Researcher: What stands out on this face of ependymin, a secreted fish glycoprotein, is an aspartate exposed in the middle of a loop. The binder is a nanobody, and its third CDR brings a lysine to that acid. Here are the two chains.

Target, ependymin: MRALVLLACLSVGCLAQRPQKCTSPPLLTGSLSVSTASEKLTAFAKYSYDALGQRIRLRQFGSYNNKTFHLDLLLLYRQGVMYKINYRNQTCCKKPLDVAFHPLAIPQNASLLGQVVLGSSSGPGQGVLVNSWAGELQMRKGKAKYMSTVTEFGCVPVSTLFHTSRSGWVVTSFFNNVIGLLDPGQLIPPAFCKGAQLEAMDGEDPVNFYSLF
Starting nanobody: EVQLVESGGGLVQPGGSLRLSCAASGVTFPFSFAGWFRQAPGKGREFVATHFKEGDTERTNYADSVKGRFTISRDNAGNSVYLQMNSLRAEDTAVYYCLFKAHDGYGLGRSYDYWGQGTQVTVSS

The predicted pose of the binder on its target:
């Protein structure tokens, strides 16, 4: 009786172990790359992500429409402002944020495409178990298809693909990810930004990464 | 085609009040972001107030020069924005412009700016 109950509990535990939709760690530091064919965008960024304070820092460089760029953004969603920071000139442009904070997460309407091991499953530390999810997000003009791959343990982002009729496929790869904030000072505006007034909306740079979140 | 029309401007004495309205027509989607900007003669266009609402997120921002005197608000449909201006001063004299911004969704696309034609506010004895 007792042995059968123990065996039944172990069996039920194994059967109940399915991939679940998840949210990324609330504090992340790392790097990412973004590319789109339709916008001729290729960029790399170092990022700091704080979902608790709704703050993102993106220090990025790349090519857009065959023109190189460097862009240092601090997005403070609770305050509804974004700082465009230039340390070379010690200048700062303060602009309103016109988007809500969206945590890095697998949407509730996602379908599991599969679970795989990157590397080897022959022993501990030999591979990383990842889940790939797909679905659609409702947008102002139609729907966006997405595919997101995250780690099973920790829900750390690996890649995100979005397809919209306007942008085509937007491919984001995450790497060098560390749970936590390696430099919390990255999420505070530099002192030379404190006097900045919100600017008139003269238009956004076409190369804009913060919408990835 | 989206069109924005400001109204409610005029001449008022110092200390008086005005209420500006801006209505968007030709829209197929509600706007998440709305704001008021102003331009005095010989100066650049400056920020006055902004309102953002998307889902459970709602944010307002005011220029320091108007905090406590001006209040931005929206109608429930989100296609009209208002600016209640109290305790008006001579330095508030300007052409006031409304702005609506829209995104394709979740900020993944481009934002689109829609500006009104402007309404004159004159604060003078």
């Amino acid at each position: 009786m007792r042995a059968l109950v123990l065996l039944a509990c172990l069996s039920v535990g194994c059967l109940a172990q399915r991939p679940q939709k998840c949210t990324s760690p609330p504090l992340l530091t790392g790097s990412l790359s973004v590319s789109t064919a339709s916008e001729k965008l290729t960029a790399f960024a170092k990022y700091s992500y704080d979902a608790l304070g709704q703050r993102i820092r993106l220090r990025q460089f790349g090519s857009y429409n065959n023109k190189t760029f460097h862009l240092d953004l601090l997005l403070l969603y609770r305050q509804g402002v974004m700082y465009k920071i230039n340390y070379r000139n010690q200048t700062c442009c303060k602009k309103p944020l016109d988007v809500a904070f969206h945590p890095l997460a697998i949407p509730q309407n996602a379908s599991l495409l599969g679970q795989v091991v990157l590397g080897s499953s022959s022993g501990p530390g030999q591979g990383v178990l990842v889940n790939s999810w797909a679905g659609e997000l409702q947008m102002r003009k139609g729907k966006a298809k997405y595919m997101s791959t995250v780690t099973e343990f920790g829900c750390v982002p690996v890649s995100t693909l979005f397809h919209t009729s306007r942008s085509g496929w937007v491919v984001t790869s995450f790497f060098n990810n560390v749970i936590g904030l390696l430099d919390p000072g990255q999420l505070i505006p530099p002192a030379f930004c404190k006097g900045a007034q919100l600017e008139a909306m003269d238009g956004e740079d076409p190369v804009n990464f913060y919408s990835l979140f | 085609e989206v069109q924005l029309v400001e109204s409610g401007g005029g001449l008022v004495q110092p200390g008086g009040s005005l209420r500006l309205s801006c209505a968007a027509s030709g829209v197929t989607f509600p706007f998440s972001f709305a704001g008021w900007f102003r331009q005095a003669p010989g100066k650049g266009r400056e920020f006055v107030a902004t309102h953002f609402k998307e889902g459970d997120t709602e944010r307002t921002n005011y220029a320091d020069s108007v905090k406590g005197r001006f209040t931005i608000s929206r109608d429930n449909a989100g296609n009209s924005v208002y600016l209640q201006m109290n305790s008006l001063r001579a330095e508030d004299t300007a052409v006031y412009y409304c702005l609506f911004k829209a995104h394709d969704g979740y900020g993944l696309g481009r934002s689109y700016d829609y500006w009104g034609q402007g309404t004159q506010v004159t604060v003078s004895s």

Modeller: Numbers count straight along each chain, so they aren't standard antibody numbers. The aspartate is the target's D98, and the binder's K101 forms a salt bridge with it. Around D98 the target offers P96, V99, A100 and H102, with R140 and R166 as positive charges nearby. Every structure and every verdict on binding here is computed; none of it has been measured.

Researcher: Take F52→L/R110→E first. What do the old residues do?

Modeller: F52, in CDR2, packs against the target's D98, V99 and A100. R110, in CDR3, lies against the target's R166, like charge beside like charge. With both mutations, predicted affinity holds about level, so the working design stays as it is. L52 keeps V99 and A100, and E110 gains hydrogen bonds to T164 and S167. But R59 of the binder loses two of its hydrogen bonds to the target's backbone, which may offset the gain.

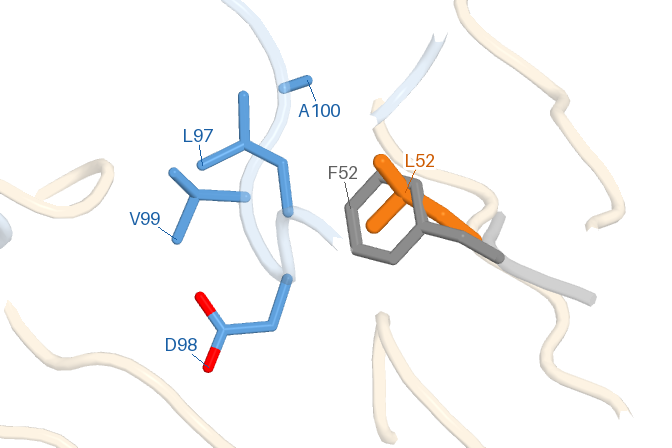
Close-up of F52→L, with the old side chain in gray, the new one in orange and the target's L97, D98, V99 and A100 in blue. Here and below, any dashes link polar atoms that lie close in one sampled model; the discussion ignores those that don't recur across predictions.

Researcher: Next is D104→Y/Y106→W, two larger aromatics in the middle of CDR3.

Modeller: In the working design, D104 packs on the target's M139 and pairs backbone to backbone with R140. Y106 packs on H102 and L137. For this candidate, predicted binding is far weaker, and the starting sequence is kept. The model no longer settles on a placement for the binder, so there are no new contacts to read. Two bulky rings may be too much for this stretch, but the pair can't say which one matters.

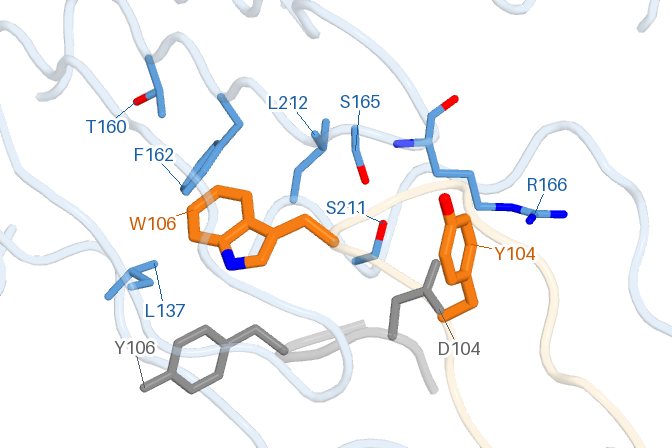
D104→Y/Y106→W laid onto the earlier design's pose, with the target's L137, T160, F162, S165, R166, S211 and L212.

Researcher: What about D104 alone, cut down to glycine: D104→G?

Modeller: That removes the side chain resting on M139. The candidate is predicted to bind worse, so D104 stays. G104 only grazes M139, and its backbone pairing with R140 is gone. Nearby, the binder's A102 lets go of R140, while S32 picks up a hydrogen bond to it. The likely reason is simple: glycine has no side chain to pack with.

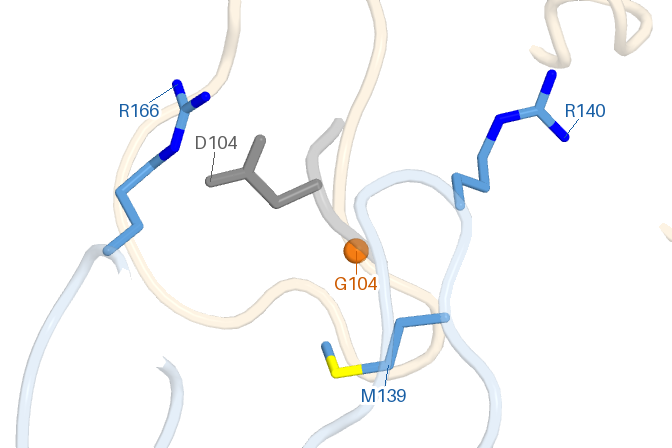
Close-up of D104→G near the target's M139, R140 and R166.

Researcher: Now CDR2, with E54→W/R59→T. Both old residues are charged.

Modeller: E54 packs on A100 and hydrogen-bonds to the target's H102. R59 reaches the edge of the site, where its side chain hydrogen-bonds to the backbone of Y77, L97 and V99 and packs on Y77 and G80. With both replaced, the modelled interaction gets far weaker, and the mutations are dropped. No dependable pose remains. Both replacements give up a charged side chain that was hydrogen-bonding to the target, which probably hurts, though the shares can't be divided.

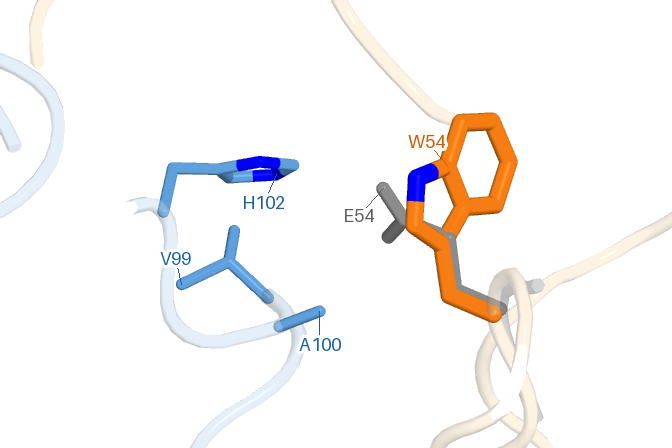
Close-up of E54→W laid onto the earlier design's pose, with the target's V99, A100 and H102.

Researcher: F52→E/H103→R puts an acid and a base on either side of D98. How does that go?

Modeller: F52 packs on D98, V99 and A100; H103 hydrogen-bonds to D98 and packs on it and V99. Predicted affinity falls sharply, and the working design is unchanged. Again the binder has no settled position in the model. A negative E52 beside the negative D98 is a plausible culprit, but H103→R came along with it and could share the blame.

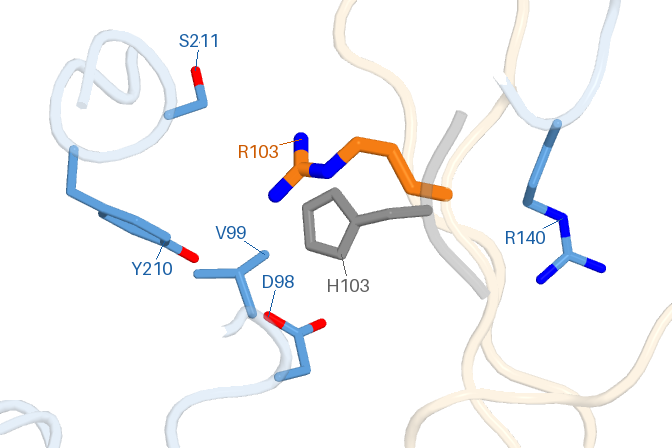
Close-up of H103→R laid onto the earlier design's pose, with the target's D98, V99, R140, Y210 and S211.

Researcher: Then F52→L returns with a different partner: F52→L/D113→K.

Modeller: F52 has the same three contacts as before, and D113, late in CDR3, just brushes the target's M201. This time predicted binding is stronger, and both mutations are carried forward. L52 packs on D98 and V99, while K113 lies lightly by M201 and G203. The binder's F33 now reaches M201, and T50 reaches P96. The target has acids nearby, D202 and D205, so a positive charge at 113 may suit the area better than a negative one. The pair doesn't show how much each mutation gives.

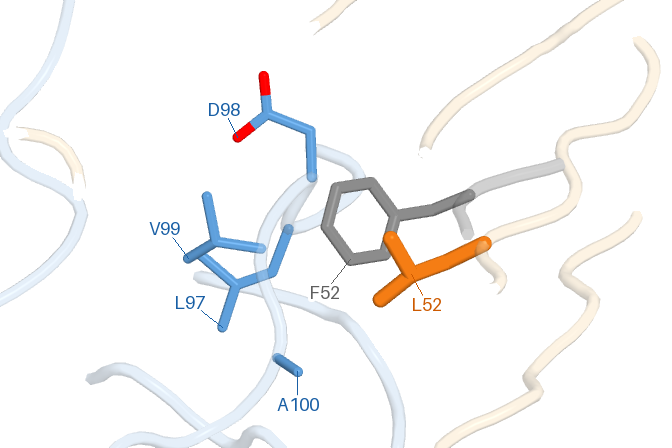
Close-up of F52→L beside the target's L97, D98, V99 and A100.

Researcher: With L52 and K113 in place, try R59→Y.

Modeller: R59 now hydrogen-bonds to the backbone of Y77 and packs on Y77, R78 and G80. With tyrosine, predicted affinity decreases, and R59 is kept. Y59 holds the bond to Y77's backbone and adds one to the target's Q54, but it no longer packs on G80. On paper that is nearly an even trade, so the contacts don't really explain the loss.

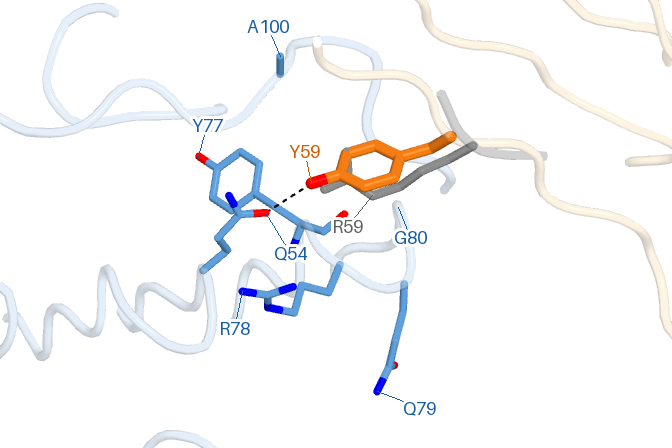
Close-up of R59→Y among the target's Q54, Y77, R78, Q79, G80 and A100.

Researcher: F31→Y adds just one hydroxyl, in CDR1. Does F31 touch anything?

Modeller: Nothing steadily, and neither does Y31. Even so, the candidate is predicted to bind worse, and phenylalanine stays. Changes appear elsewhere: D104 loses its hydrogen bond to the backbone of R140 and L108 leaves Y210, while K101 gains a salt bridge with D205. Nothing at position 31 itself accounts for the drop.

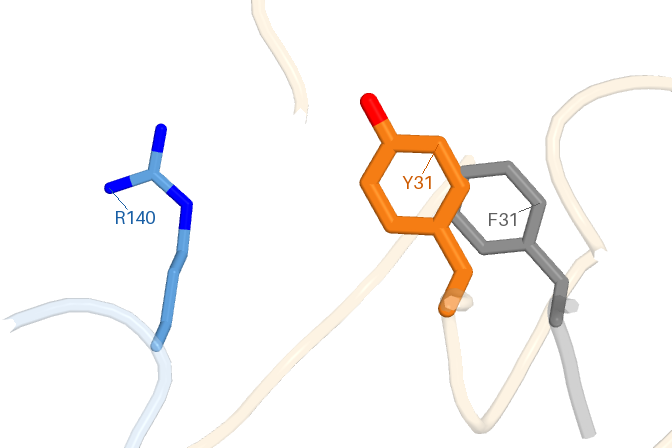
Close-up of F31→Y, with the target's R140.

Researcher: Y106→L/L108→V trims two greasy CDR3 residues. What were they holding?

Modeller: Y106 packs on the target's H102, L137 and Y210, and its backbone hydrogen-bonds to N208. L108 packs on F162 and Y210. The modelled interaction comes out about equal, so neither mutation is adopted. The binder shifts its pose: L106 moves to M139, F162 and T164, and V108 to L41. K101 gains a salt bridge with D205, but H103 stops packing on D98. Perhaps the new contacts roughly pay for the lost ones.

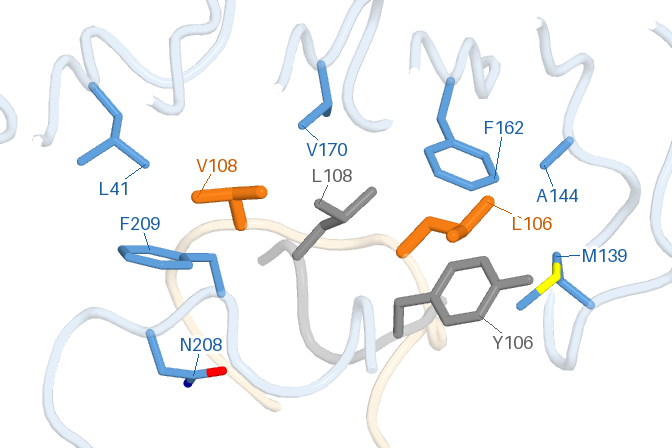
Y106→L/L108→V in the new pose with the old binder laid over it, showing the target's L41, M139, A144, F162, V170, N208 and F209.

Researcher: The same tyrosine could become charged: Y106→R/R110→E.

Modeller: Y106 has the contacts just described, and R110 now only skims the target's E204. With both mutations predicted affinity rises, and they join the working design. R106 keeps its packing on H102, and its backbone hydrogen-bonds to S211 instead of N208. E110 sits lightly near R166. K101 also gains a salt bridge with D205, and K113 a hydrogen bond to the backbone of G203. A negative charge near R166 makes sense at 110, but the two mutations arrived together, so neither earns the credit alone.

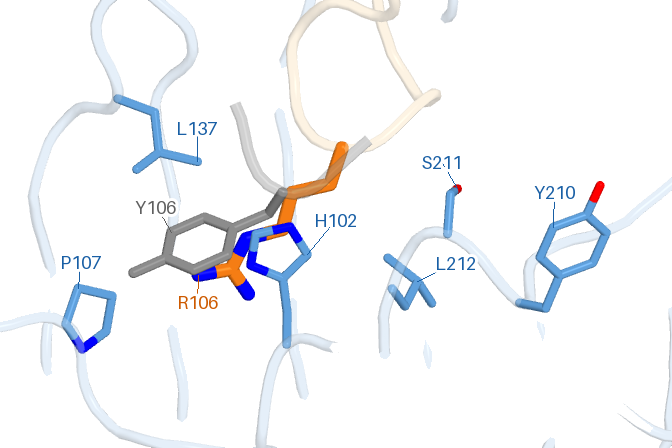
Close-up of Y106→R near the target's H102, P107, L137, Y210, S211 and L212.

Researcher: Back to the edge of the site, with a larger ring: R59→W.

Modeller: R59 hydrogen-bonds to the backbone of Y77 and V99 and packs on Y77, R78 and G80. With tryptophan, predicted binding is weaker, and arginine remains. W59 keeps the bond to Y77's backbone and spreads over Y77, G80, L97 and V99, but the bond to V99's backbone goes, and the binder's L52 no longer packs on V99. The ring may be taking space that L52 was using.

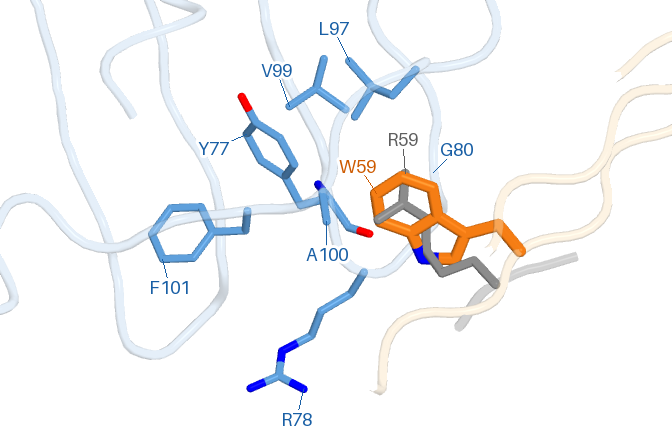
Close-up of R59→W with the target's Y77, R78, G80, L97, V99, A100 and F101.

Researcher: T57→V, in CDR2, swaps a hydroxyl for a methyl. What is it next to?

Modeller: T57 packs on the target's A100. The valine candidate is predicted to bind better, and it becomes the working design. V57 packs on the same alanine, while R106 gives up its contact with H102. As this mutation stands alone, the gain belongs to it, probably because a nonpolar side chain suits a nonpolar neighbour.

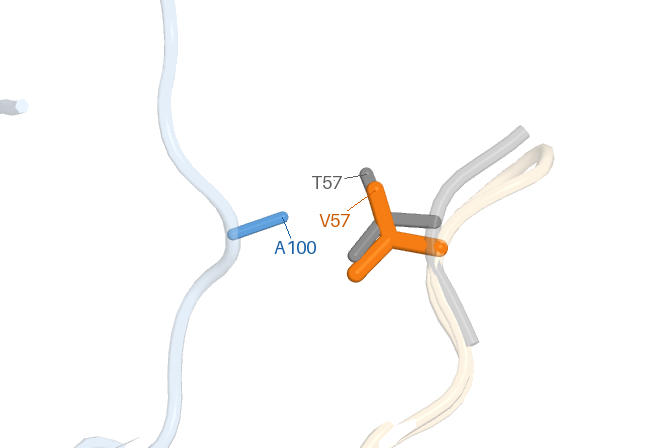
Close-up of T57→V against the target's A100.

Researcher: E54→H/S111→R replaces an acid and adds a base. What is at stake?

Modeller: E54 hydrogen-bonds to the backbone of A100 and to H102, and packs on A100. S111 scarcely meets R166. Predicted affinity drops by a large margin, and both mutations are left out. H54 still packs on A100 but makes neither hydrogen bond, and R111 has only slight contact with N208 and S211. The binder's R45 also loses its salt bridge with the target's D202. The lost bonds at 54 are the likeliest reason, though R111 can't be cleared.

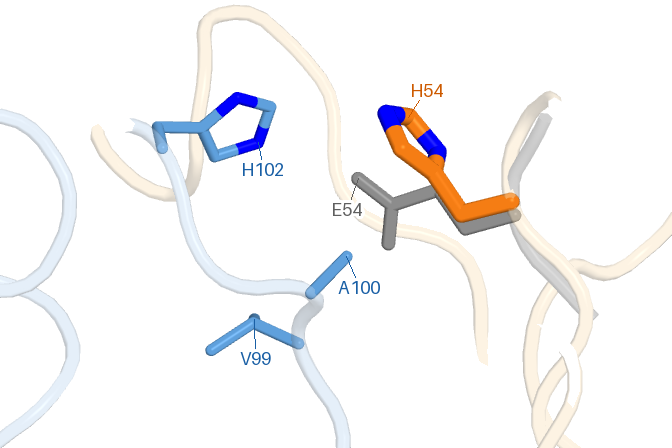
Close-up of E54→H with the target's V99, A100 and H102.

Researcher: R59→V/K101→R makes one position small and keeps the charge at the other. How does it compare?

Modeller: R59 hydrogen-bonds to the backbone of Y77 and R78 and packs on R78. K101 packs on D98 and M201 and forms salt bridges with D98 and D205. The prediction is essentially unchanged, so the working design stands. V59 has only glancing contacts, while R101 keeps both salt bridges. Holding on to the positive charge beside two acids may be what preserves binding.

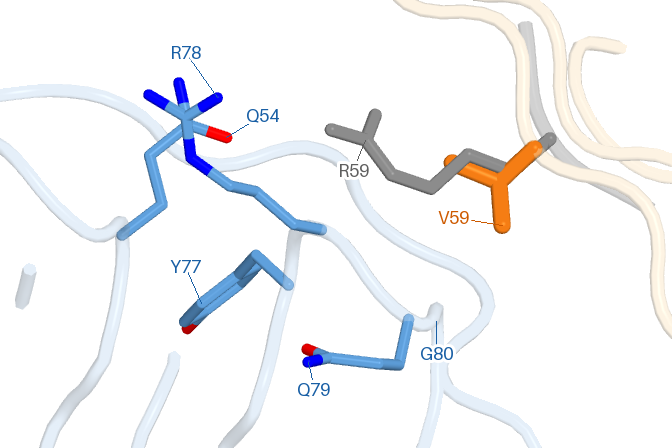
Close-up of R59→V with the target's Q54, Y77, R78, Q79 and G80.

Researcher: And F33→I, in CDR1?

Modeller: F33 packs on the target's P96, D98 and M201. With isoleucine, the modelled interaction gets much weaker, and F33 stays. I33 packs only on D98. T50 of the binder comes away from P96, and R45 loses its salt bridge with D202. Isoleucine is smaller and has no ring, so it probably fills less of this spot.

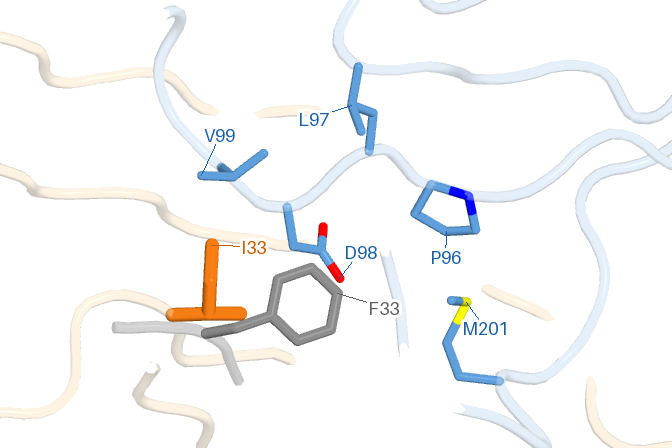
Close-up of F33→I with the target's P96, L97, D98, V99 and M201.

Researcher: F33→P keeps a ring of a sort, but a small one that isn't aromatic.

Modeller: The same three contacts are in play: P96, D98 and M201. This candidate is predicted to bind far worse, and the phenylalanine is kept. No reliable pose is left to inspect. The loss of a large aromatic side chain is again the likely reason.

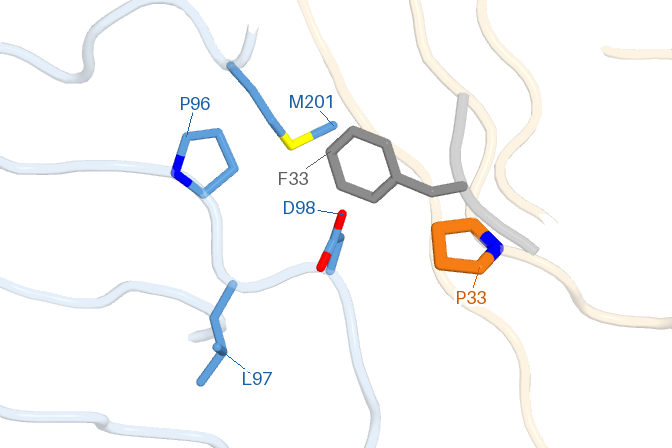
Close-up of F33→P with the target's P96, L97, D98 and M201.

Researcher: So which design comes out on top?

Modeller: The one carrying F52→L/D113→K/Y106→R/R110→E/T57→V, whose predicted binding is far stronger than the starting nanobody's.

Best design: EVQLVESGGGLVQPGGSLRLSCAASGVTFPFSFAGWFRQAPGKGREFVATHLKEGDVERTNYADSVKGRFTISRDNAGNSVYLQMNSLRAEDTAVYYCLFKAHDGRGLGESYKYWGQGTQVTVSS

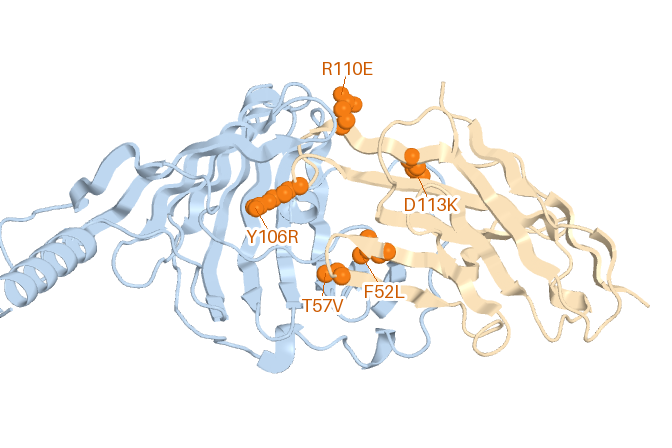
The whole final complex, with the target in pale blue, the binder in pale orange and the side chains that differ from the start as orange spheres.

Researcher: What does this target want from a binder, then?

Modeller: At the centre, the predictions favor a positive side chain at 101 to meet D98 and D205; lysine does this, and arginine keeps both bridges. They favor a large aromatic at 33, over P96, D98 and M201, since isoleucine and proline each cost a great deal. Near A100, position 57 does better with nonpolar valine than with threonine. E54 looks worth keeping for its hydrogen bonds to H102 and the backbone of A100, though both of its replacements were tested in pairs.

Researcher: And the rest of CDR3, and the edge of the site?

Modeller: At 104, keep the aspartate: glycine alone weakens the prediction, and tyrosine failed alongside a second mutation. Lysine at 113, near D205, and arginine at 106 with glutamate at 110 belong to the pairs that helped, so their separate worth is unknown. Leucine is accepted at 52, while glutamate there, next to D98, is a risk. At 59, avoid tyrosine and tryptophan; arginine is the safe choice, and valine held level only together with K101→R. Leave F31 alone too, even though the contacts don't say why.